The target is a hemerythrin HHE cation binding domain-containing protein from the Bacteroidota/Chlorobiota group.

Target sequence: MISNRPLKRAIELQPLSHDHHHGLQLCWKIRTGFSRKIELERIKKYADWFFVTHLEPHFELEENYIFTVLDSSNELIKQALTDHRRLKRLFTQTSDLEKALGRIEEELEKHIRFEERVLFPEIQSEATELQLSKISEIHTHEVFVENVEDVFWS

Starting minibinder sequence: MYFEVFAEVFLKYFRKNLKDEEDLMNFMPEHGFKVIKELSEKTGVSEKEIFLFIEKHDIYNLGLAFLEGGEEEFEKALREIFQ

Predicted structure:
Amino acid sequence: MISNRPLKRAIELQPLSHDHHHGLQLCWKIRTGFSRKIELERIKKYADWFFVTHLEPHFELEENYIFTVLDSSNELIKQALTDHRRLKRLFTQTSDLEKALGRIEEELEKHIRFEERVLFPEIQSEATELQLSKISEIHTHEVFVENVEDVFWS
Amino acid sequence: MYFEVFAEVFLKYFRKNLKDEEDLMNFMPEHGFKVIKELSEKTGVSEKEIFLFIEKHDIYNLGLAFLEGGEEEFEKALREIFQ
Repeated sequence: MISNRPLKRAIELQPLSHDHHHGLQLCWKIRTGFSRKIELERIKKYADWFFVTHLEPHFELEENYIFTVLDSSNELIKQALTDHRRLKRLFTQTSDLEKALGRIEEELEKHIRFEERVLFPEIQSEATELQLSKISEIHTHEVFVENVEDVFWS
Repeated sequence: MYFEVFAEVFLKYFRKNLKDEEDLMNFMPEHGFKVIKELSEKTGVSEKEIFLFIEKHDIYNLGLAFLEGGEEEFEKALREIFQ
């Protein structure tokens, strides 16, 4: 019986889970960089590219169209927004790179798990058909294009 | 033919390890190097080349096809990559 497996993400939210897959891969790439003693600036350069190209637009889409399904006073929404602000600060930090990258790796993974296991199920159960339709229009089809300039995690 | 080798290896790991979407999100961190090593051994292509191929083609959709439609949908999705 497979009725207890994590629920299939609503089709309208599936592109966001796809983004989260790549976010978890970033966390793994950072960990791999640390394990291999890769120069911190190389890891940071990749993290910056990922943030600007994929993660920041993903946060904006969530804040504008996904988080609005629940009331702004909802504690899950408050937590998600706090996480986004914290992560944005960590990604833009230019000093103490080892500590910043370590925090990014740990906190981004924790944030993604929170969204997948707690927040998105709640949003999915509360969303109206109109809200889901709007979400589909906004995040219809994106292809992740990997940056292969410096594949330090290979 | 690389298609058959890729299908064999991915299906081995998907059958064993992929029960739901969370397993899929964790697949590369948990199994990726093993998959790449095995693909490299069976094809003779370097691990680096295999790794870049996998990164280029975004295996999330292969795993989702497997979860939603089993081996048949997985193989269809994989064949599209090899066209």

All structures here are modelled, and every effect on binding is a prediction drawn from them rather than a measurement.

## Mutant 1: D20->E

One would expect the D20->E mutant to bind about as tightly as the starting design, which remains the current lead. In a binder loop, D20 rests against target P6, whereas the longer glutamate forms a salt bridge with target K8. Binder F51 meanwhile loses contact with target W28, and binder L52 shifts from target V151 to V148, so gains and losses may cancel.

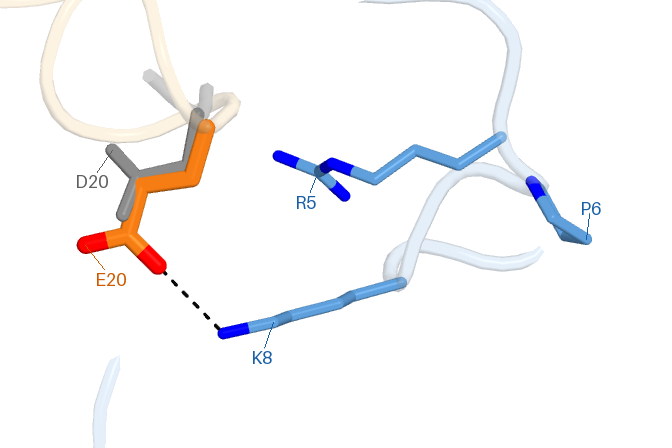
D20->E near target R5, P6 and K8, with the old side chain in gray, the new one in orange and target residues in blue. Dashes in these pictures mark polar contacts in a single prediction; some don't hold up in repeat predictions, and the text doesn't count them.

## Mutant 2: E55->H

The E55->H mutant is predicted to bind worse and is set aside. E55, in binder helix 3, pairs with target K29 but also lies near the like-charged target E146. Histidine gives up the pairing and packs against E146. Relieving the repulsion brings no net benefit, perhaps because the ring fits poorly.

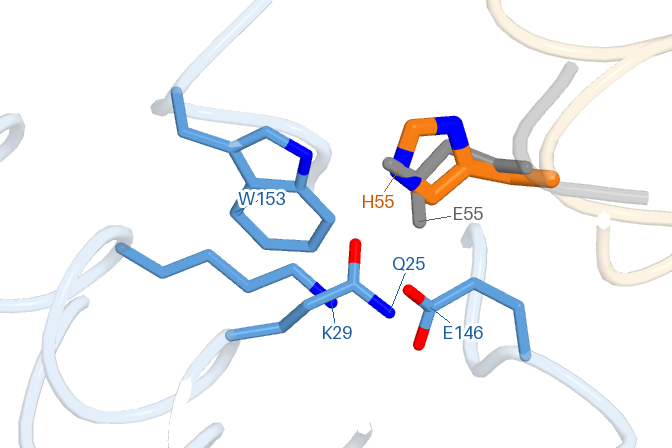
E55->H with target Q25, K29, E146 and W153.

## Mutant 3: E21->Y/P29->F

According to the structural model, E21->Y/P29->F decreases binding, so the lead stands. Both positions lie in binder helix 2. Tyrosine keeps the packing of E21 on target K8 but loses its hydrogen bond to the target R9 backbone. Phenylalanine extends the contact of P29 with target W28 to L24, R31 and E109. The substitutions cannot be judged separately, but the broader contact does not rescue the pair.

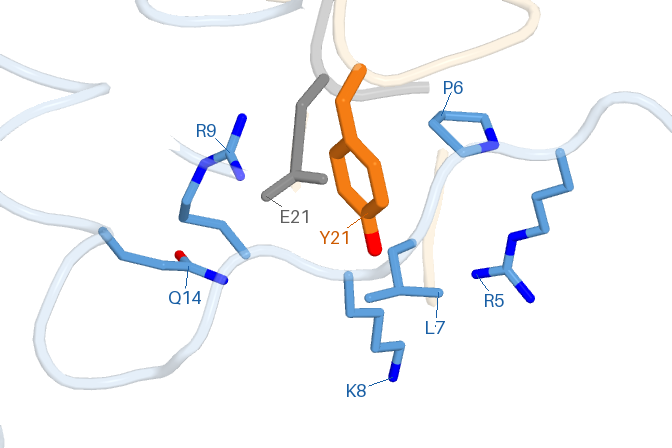
E21->Y beside target residues R5 to R9 and Q14.

## Mutant 4: E55->W

Assessed in the model, E55->W underperforms the current lead and is dropped. Tryptophan replaces the salt bridge to target K29 with packing against target Q25, W28, K29 and W153. As with histidine, a ring appears ill suited to this partly charged site, however much surface it covers.

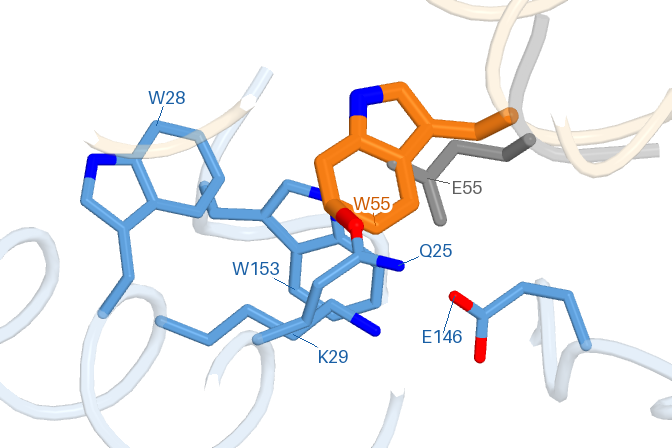
E55->W with target Q25, W28, K29, E146 and W153.

## Mutant 5: Y60->F

The Y60->F mutant is expected to lose affinity and is not retained. Y60, in binder helix 4, packs against target H18 and H21 and hydrogen bonds to target Q14. Phenylalanine preserves the packing and adds target S17, but lacks the hydroxyl for that bond. This may explain the decline, although binder F51 also loses contact with target S154.

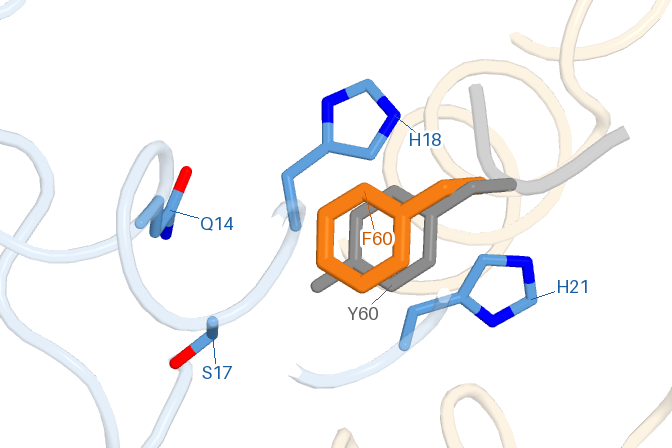
Y60->F with target Q14, S17, H18 and H21.

## Mutant 6: L24->F

One would expect L24->F to bind far more weakly than the current lead, which is kept. Binder L24, in helix 2, only grazes target H21, yet the mutant cannot be placed reliably on the target. The contacts do not explain this, though a larger side chain might disturb the binder's own packing.

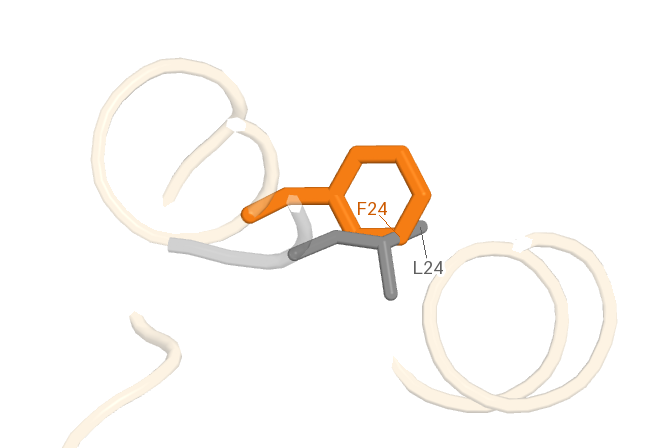
L24->F, with no target residue near enough to be drawn.

## Mutant 7: E22->Q/E55->D

The E22->Q/E55->D mutant is predicted to bind far worse and is discarded. In the lead, binder E22 forms a salt bridge with target R117, as binder E55 does with target K29. Glutamine removes one charge and aspartate shortens the reach of the other. No dependable complex emerges, and either substitution could be responsible.

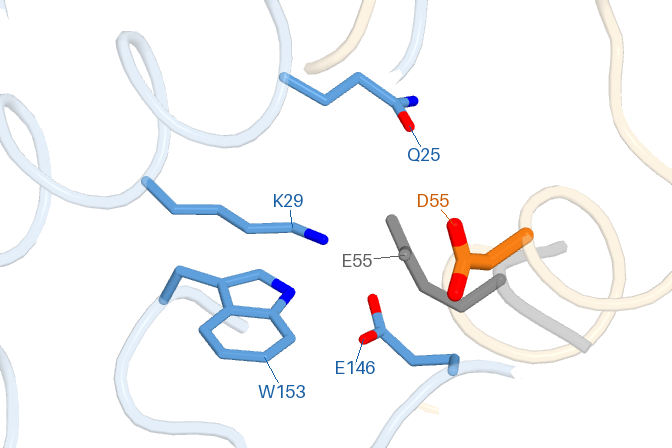
E55->D with target Q25, K29, E146 and W153.

## Mutant 8: D20->N

According to the structural model, D20->N sharply decreases binding, and the lead is unchanged. Aspartate here merely rests on target P6, but its neutral counterpart leaves the binding mode uncertain. Since glutamate is tolerated, negative charge may matter beside the target loop that carries R5, K8 and R9.

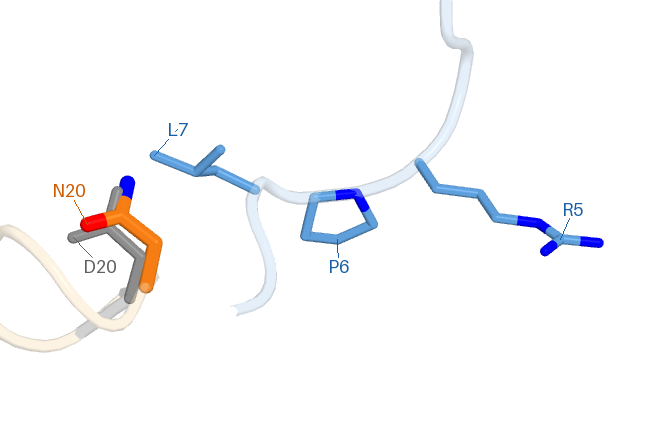
D20->N near target R5, P6 and L7.

## Mutant 9: N26->D

In the predicted comparison, N26->D outperforms the starting design and becomes the current lead. N26, in binder helix 2, hydrogen bonds to target R113, and aspartate turns this into a salt bridge. The two side chains are almost the same shape, so the gain probably comes from matching the arginine's charge.

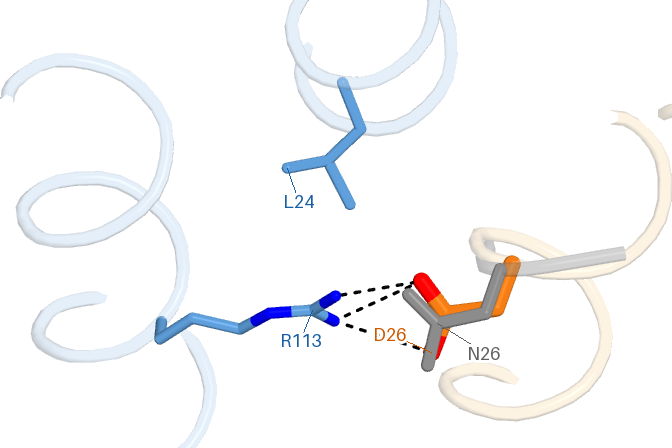
N26->D with target L24 and R113.

## Mutant 10: D20->E/L64->F

The D20->E/L64->F mutant is expected to lose affinity and is not carried forward. In this lead, binder D20 both packs against and pairs with target K8, and glutamate keeps only the salt bridge. In binder helix 4, L64 packs on target L7; phenylalanine also reaches target Q14, which loses its hydrogen bond to binder Y60. The earlier neutrality of D20->E casts suspicion on the ring, but that result comes from a different lead.

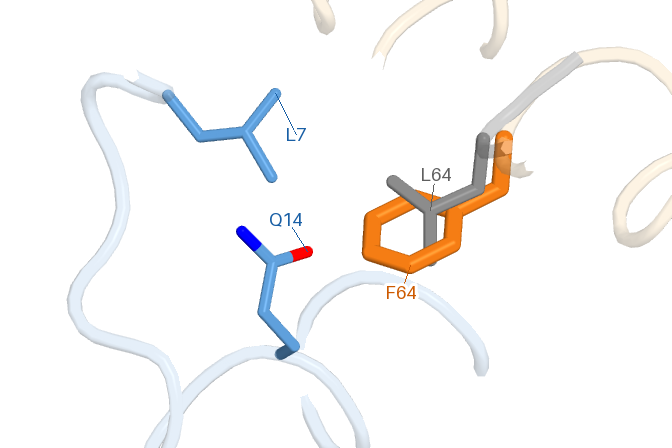
L64->F with target L7 and Q14.

## Mutant 11: M25->I

One would expect M25->I to bind more weakly than the current lead, so methionine stays. From binder helix 2, M25 packs against target S17, H21 and E116, with a backbone hydrogen bond to H21. Isoleucine touches only target L24 and E116, and binder E22 loses a salt bridge to target R113. Despite new packing elsewhere, the branched, nonpolar side chain seems a poor match for these largely polar surroundings.

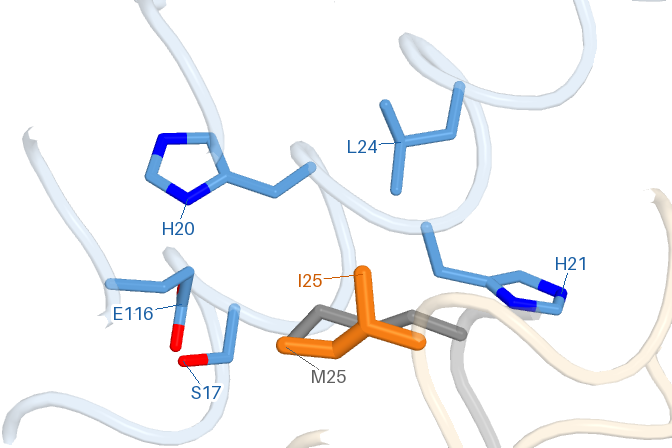
M25->I with target S17, H20, H21, L24 and E116.

## Mutant 12: E55->R

The E55->R mutant is predicted to bind far worse and is set aside. Arginine could in principle pair with target E146, but it would also bring a long, positive side chain toward target K29, the glutamate's partner. The model finds no convincing arrangement, so crowding and repulsion remain conjectures.

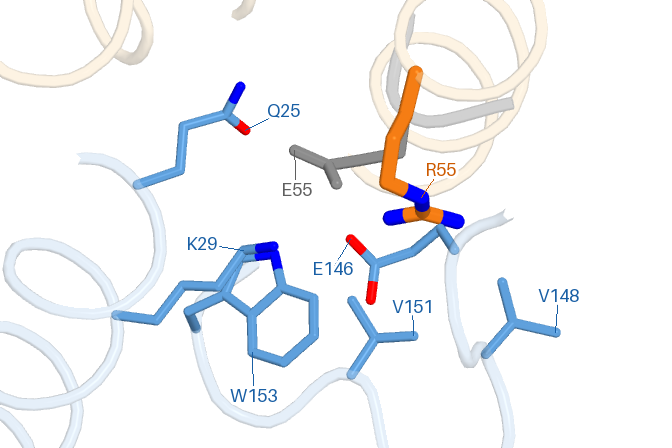
E55->R with target Q25, K29, E146, V148, V151 and W153.

## Mutant 13: L67->V

According to the structural model, L67->V greatly decreases binding, and the lead stands. L67, in binder helix 4, packs against target L7, which the shorter valine scarcely reaches. Binder K19, E21 and E22 also lose interactions with target R5, K8 and R113, respectively. Leucine's reach plausibly helps hold this target loop against the binder.

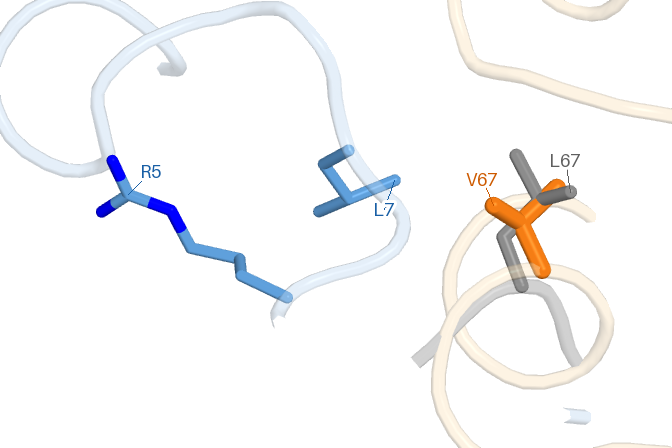
L67->V with target R5 and L7.

## Mutant 14: M25->D

Assessed in the model, M25->D outperforms the current lead and replaces it. Aspartate gives up methionine's packing on target S17 and E116, but hydrogen bonds to target H21, packs against H21 and L24, and forms a salt bridge with R113. Its backbone also bonds to target Q25. Binder E22 loses its pairing with R113, and binder E21 its contacts with target K8 and Q14. Read alongside M25->I, the result suggests that this position benefits more from charge and hydrogen bonding than from hydrophobic bulk.

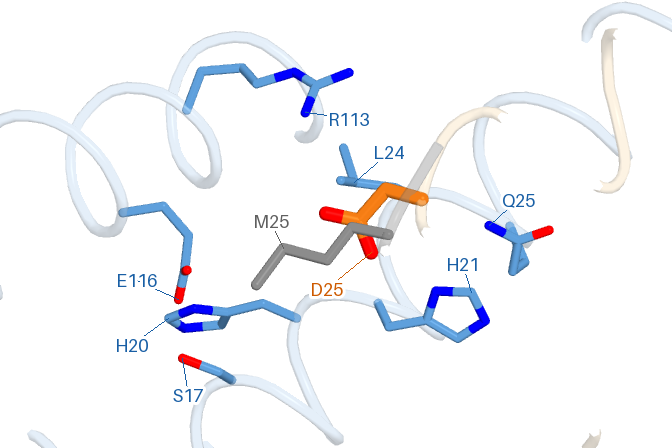
M25->D with target S17, H20, H21, L24, Q25, R113 and E116.

## Mutant 15: E55->A

The E55->A mutant is expected to roughly keep the affinity of the current lead, and is not adopted. Alanine loses the salt bridge to target K29 and the packing on target W153, but also escapes the repulsion from target E146. The salt bridge thus looks dispensable in this lead, and the earlier losses with histidine, tryptophan and arginine may owe more to what those side chains introduce.

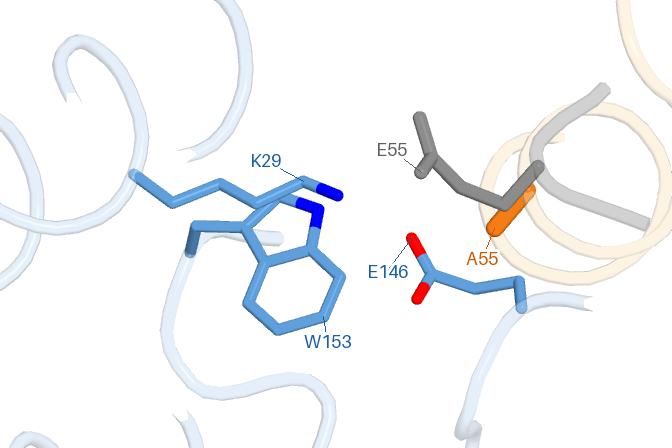
E55->A with target K29, E146 and W153.

## Mutant 16: E22->P

One would expect E22->P to bind far more weakly than the current lead, which is retained. Proline cannot reproduce the salt bridge from binder E22 to target R117, and it constrains the backbone of helix 2. Either effect could explain why no reliable complex is obtained.

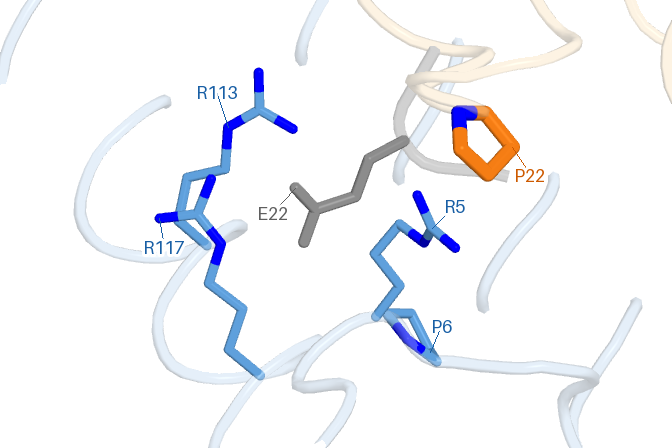
E22->P laid onto the earlier design's pose, with target R5, P6, R113 and R117.

## Mutant 17: F51->W/L64->I

The F51->W/L64->I mutant is predicted to bind better and becomes the current lead. In binder helix 3, F51 packs against target V151, W153 and S154; tryptophan exchanges V151 for target W28, which loses its contact with binder M28. At binder position 64, leucine only brushes target Q14, whereas isoleucine packs on target L7. Both substitutions plausibly improve hydrophobic fit, but neither is tested alone.

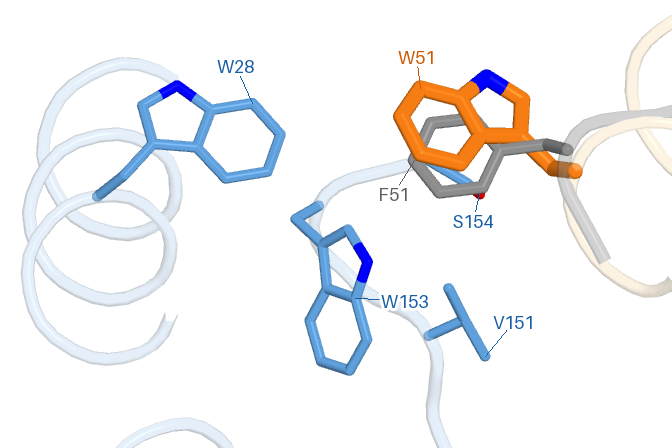
F51->W with target W28, V151, W153 and S154.

## Mutant 18: K19->R

According to the structural model, K19->R leaves binding essentially unaffected, so lysine is kept. This binder loop residue has no consistent contact with the target, and arginine only skims target R5. Preserving the charge at the edge of the interface apparently changes little.

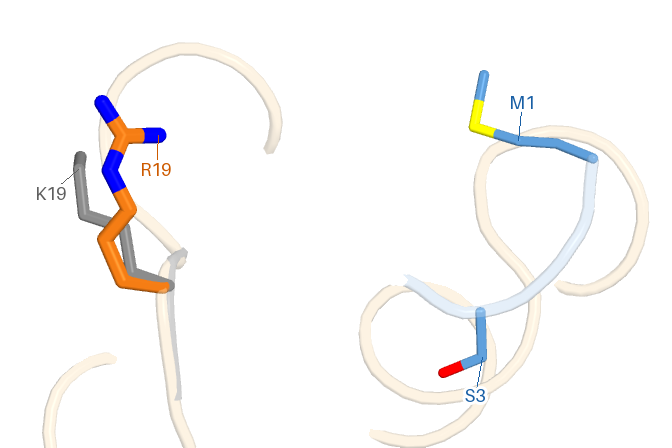
K19->R near target M1 and S3.

## What the predictions favor

The best design overall is mutant 17, which carries M25->D/N26->D/F51->W/L64->I. It is predicted to bind far better than the starting design, with a confidently modelled interface.

Final sequence: MYFEVFAEVFLKYFRKNLKDEEDLDDFMPEHGFKVIKELSEKTGVSEKEIWLFIEKHDIYNLGIAFLEGGEEEFEKALREIFQ

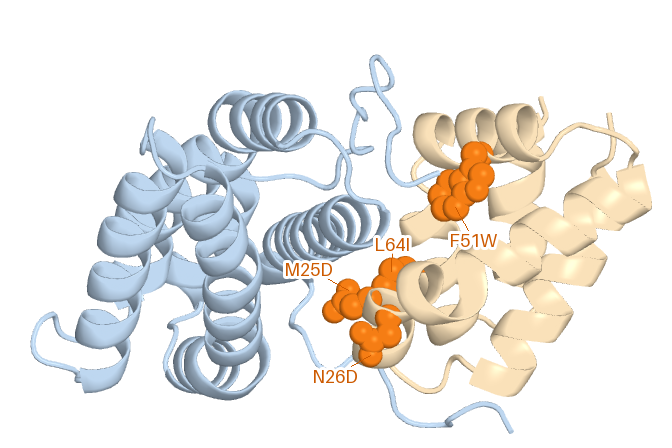
The final complex, with the target in pale blue, the binder in pale orange and side chains that differ from the start as orange spheres.

The predictions favor acidic side chains facing the target's arginines: binder D25 and D26 at R113, E22 at R117, and D20 at R5. Around this charged region, they favor hydrophobic packing, with binder P29, F33 and W51 against target W28, W51 also against W153, and I64 and L67 against target L7. The target's histidines are met by binder D58, which hydrogen bonds to H18 and H22 but is never varied, and by Y60, which packs on H18 and H21. Tyrosine is preferred there to phenylalanine, although its bond to target Q14 is absent from the final model.

In the binder, the predictions argue against neutralizing D20, placing proline at 22, enlarging L24, using isoleucine at 25 or shortening L67. Position 55 accepts glutamate or alanine, but disfavors the rings and the positive side chain tried there. Additional contact alone does not ensure stronger predicted binding; side chains fare best when their size and charge suit the target surface opposite them.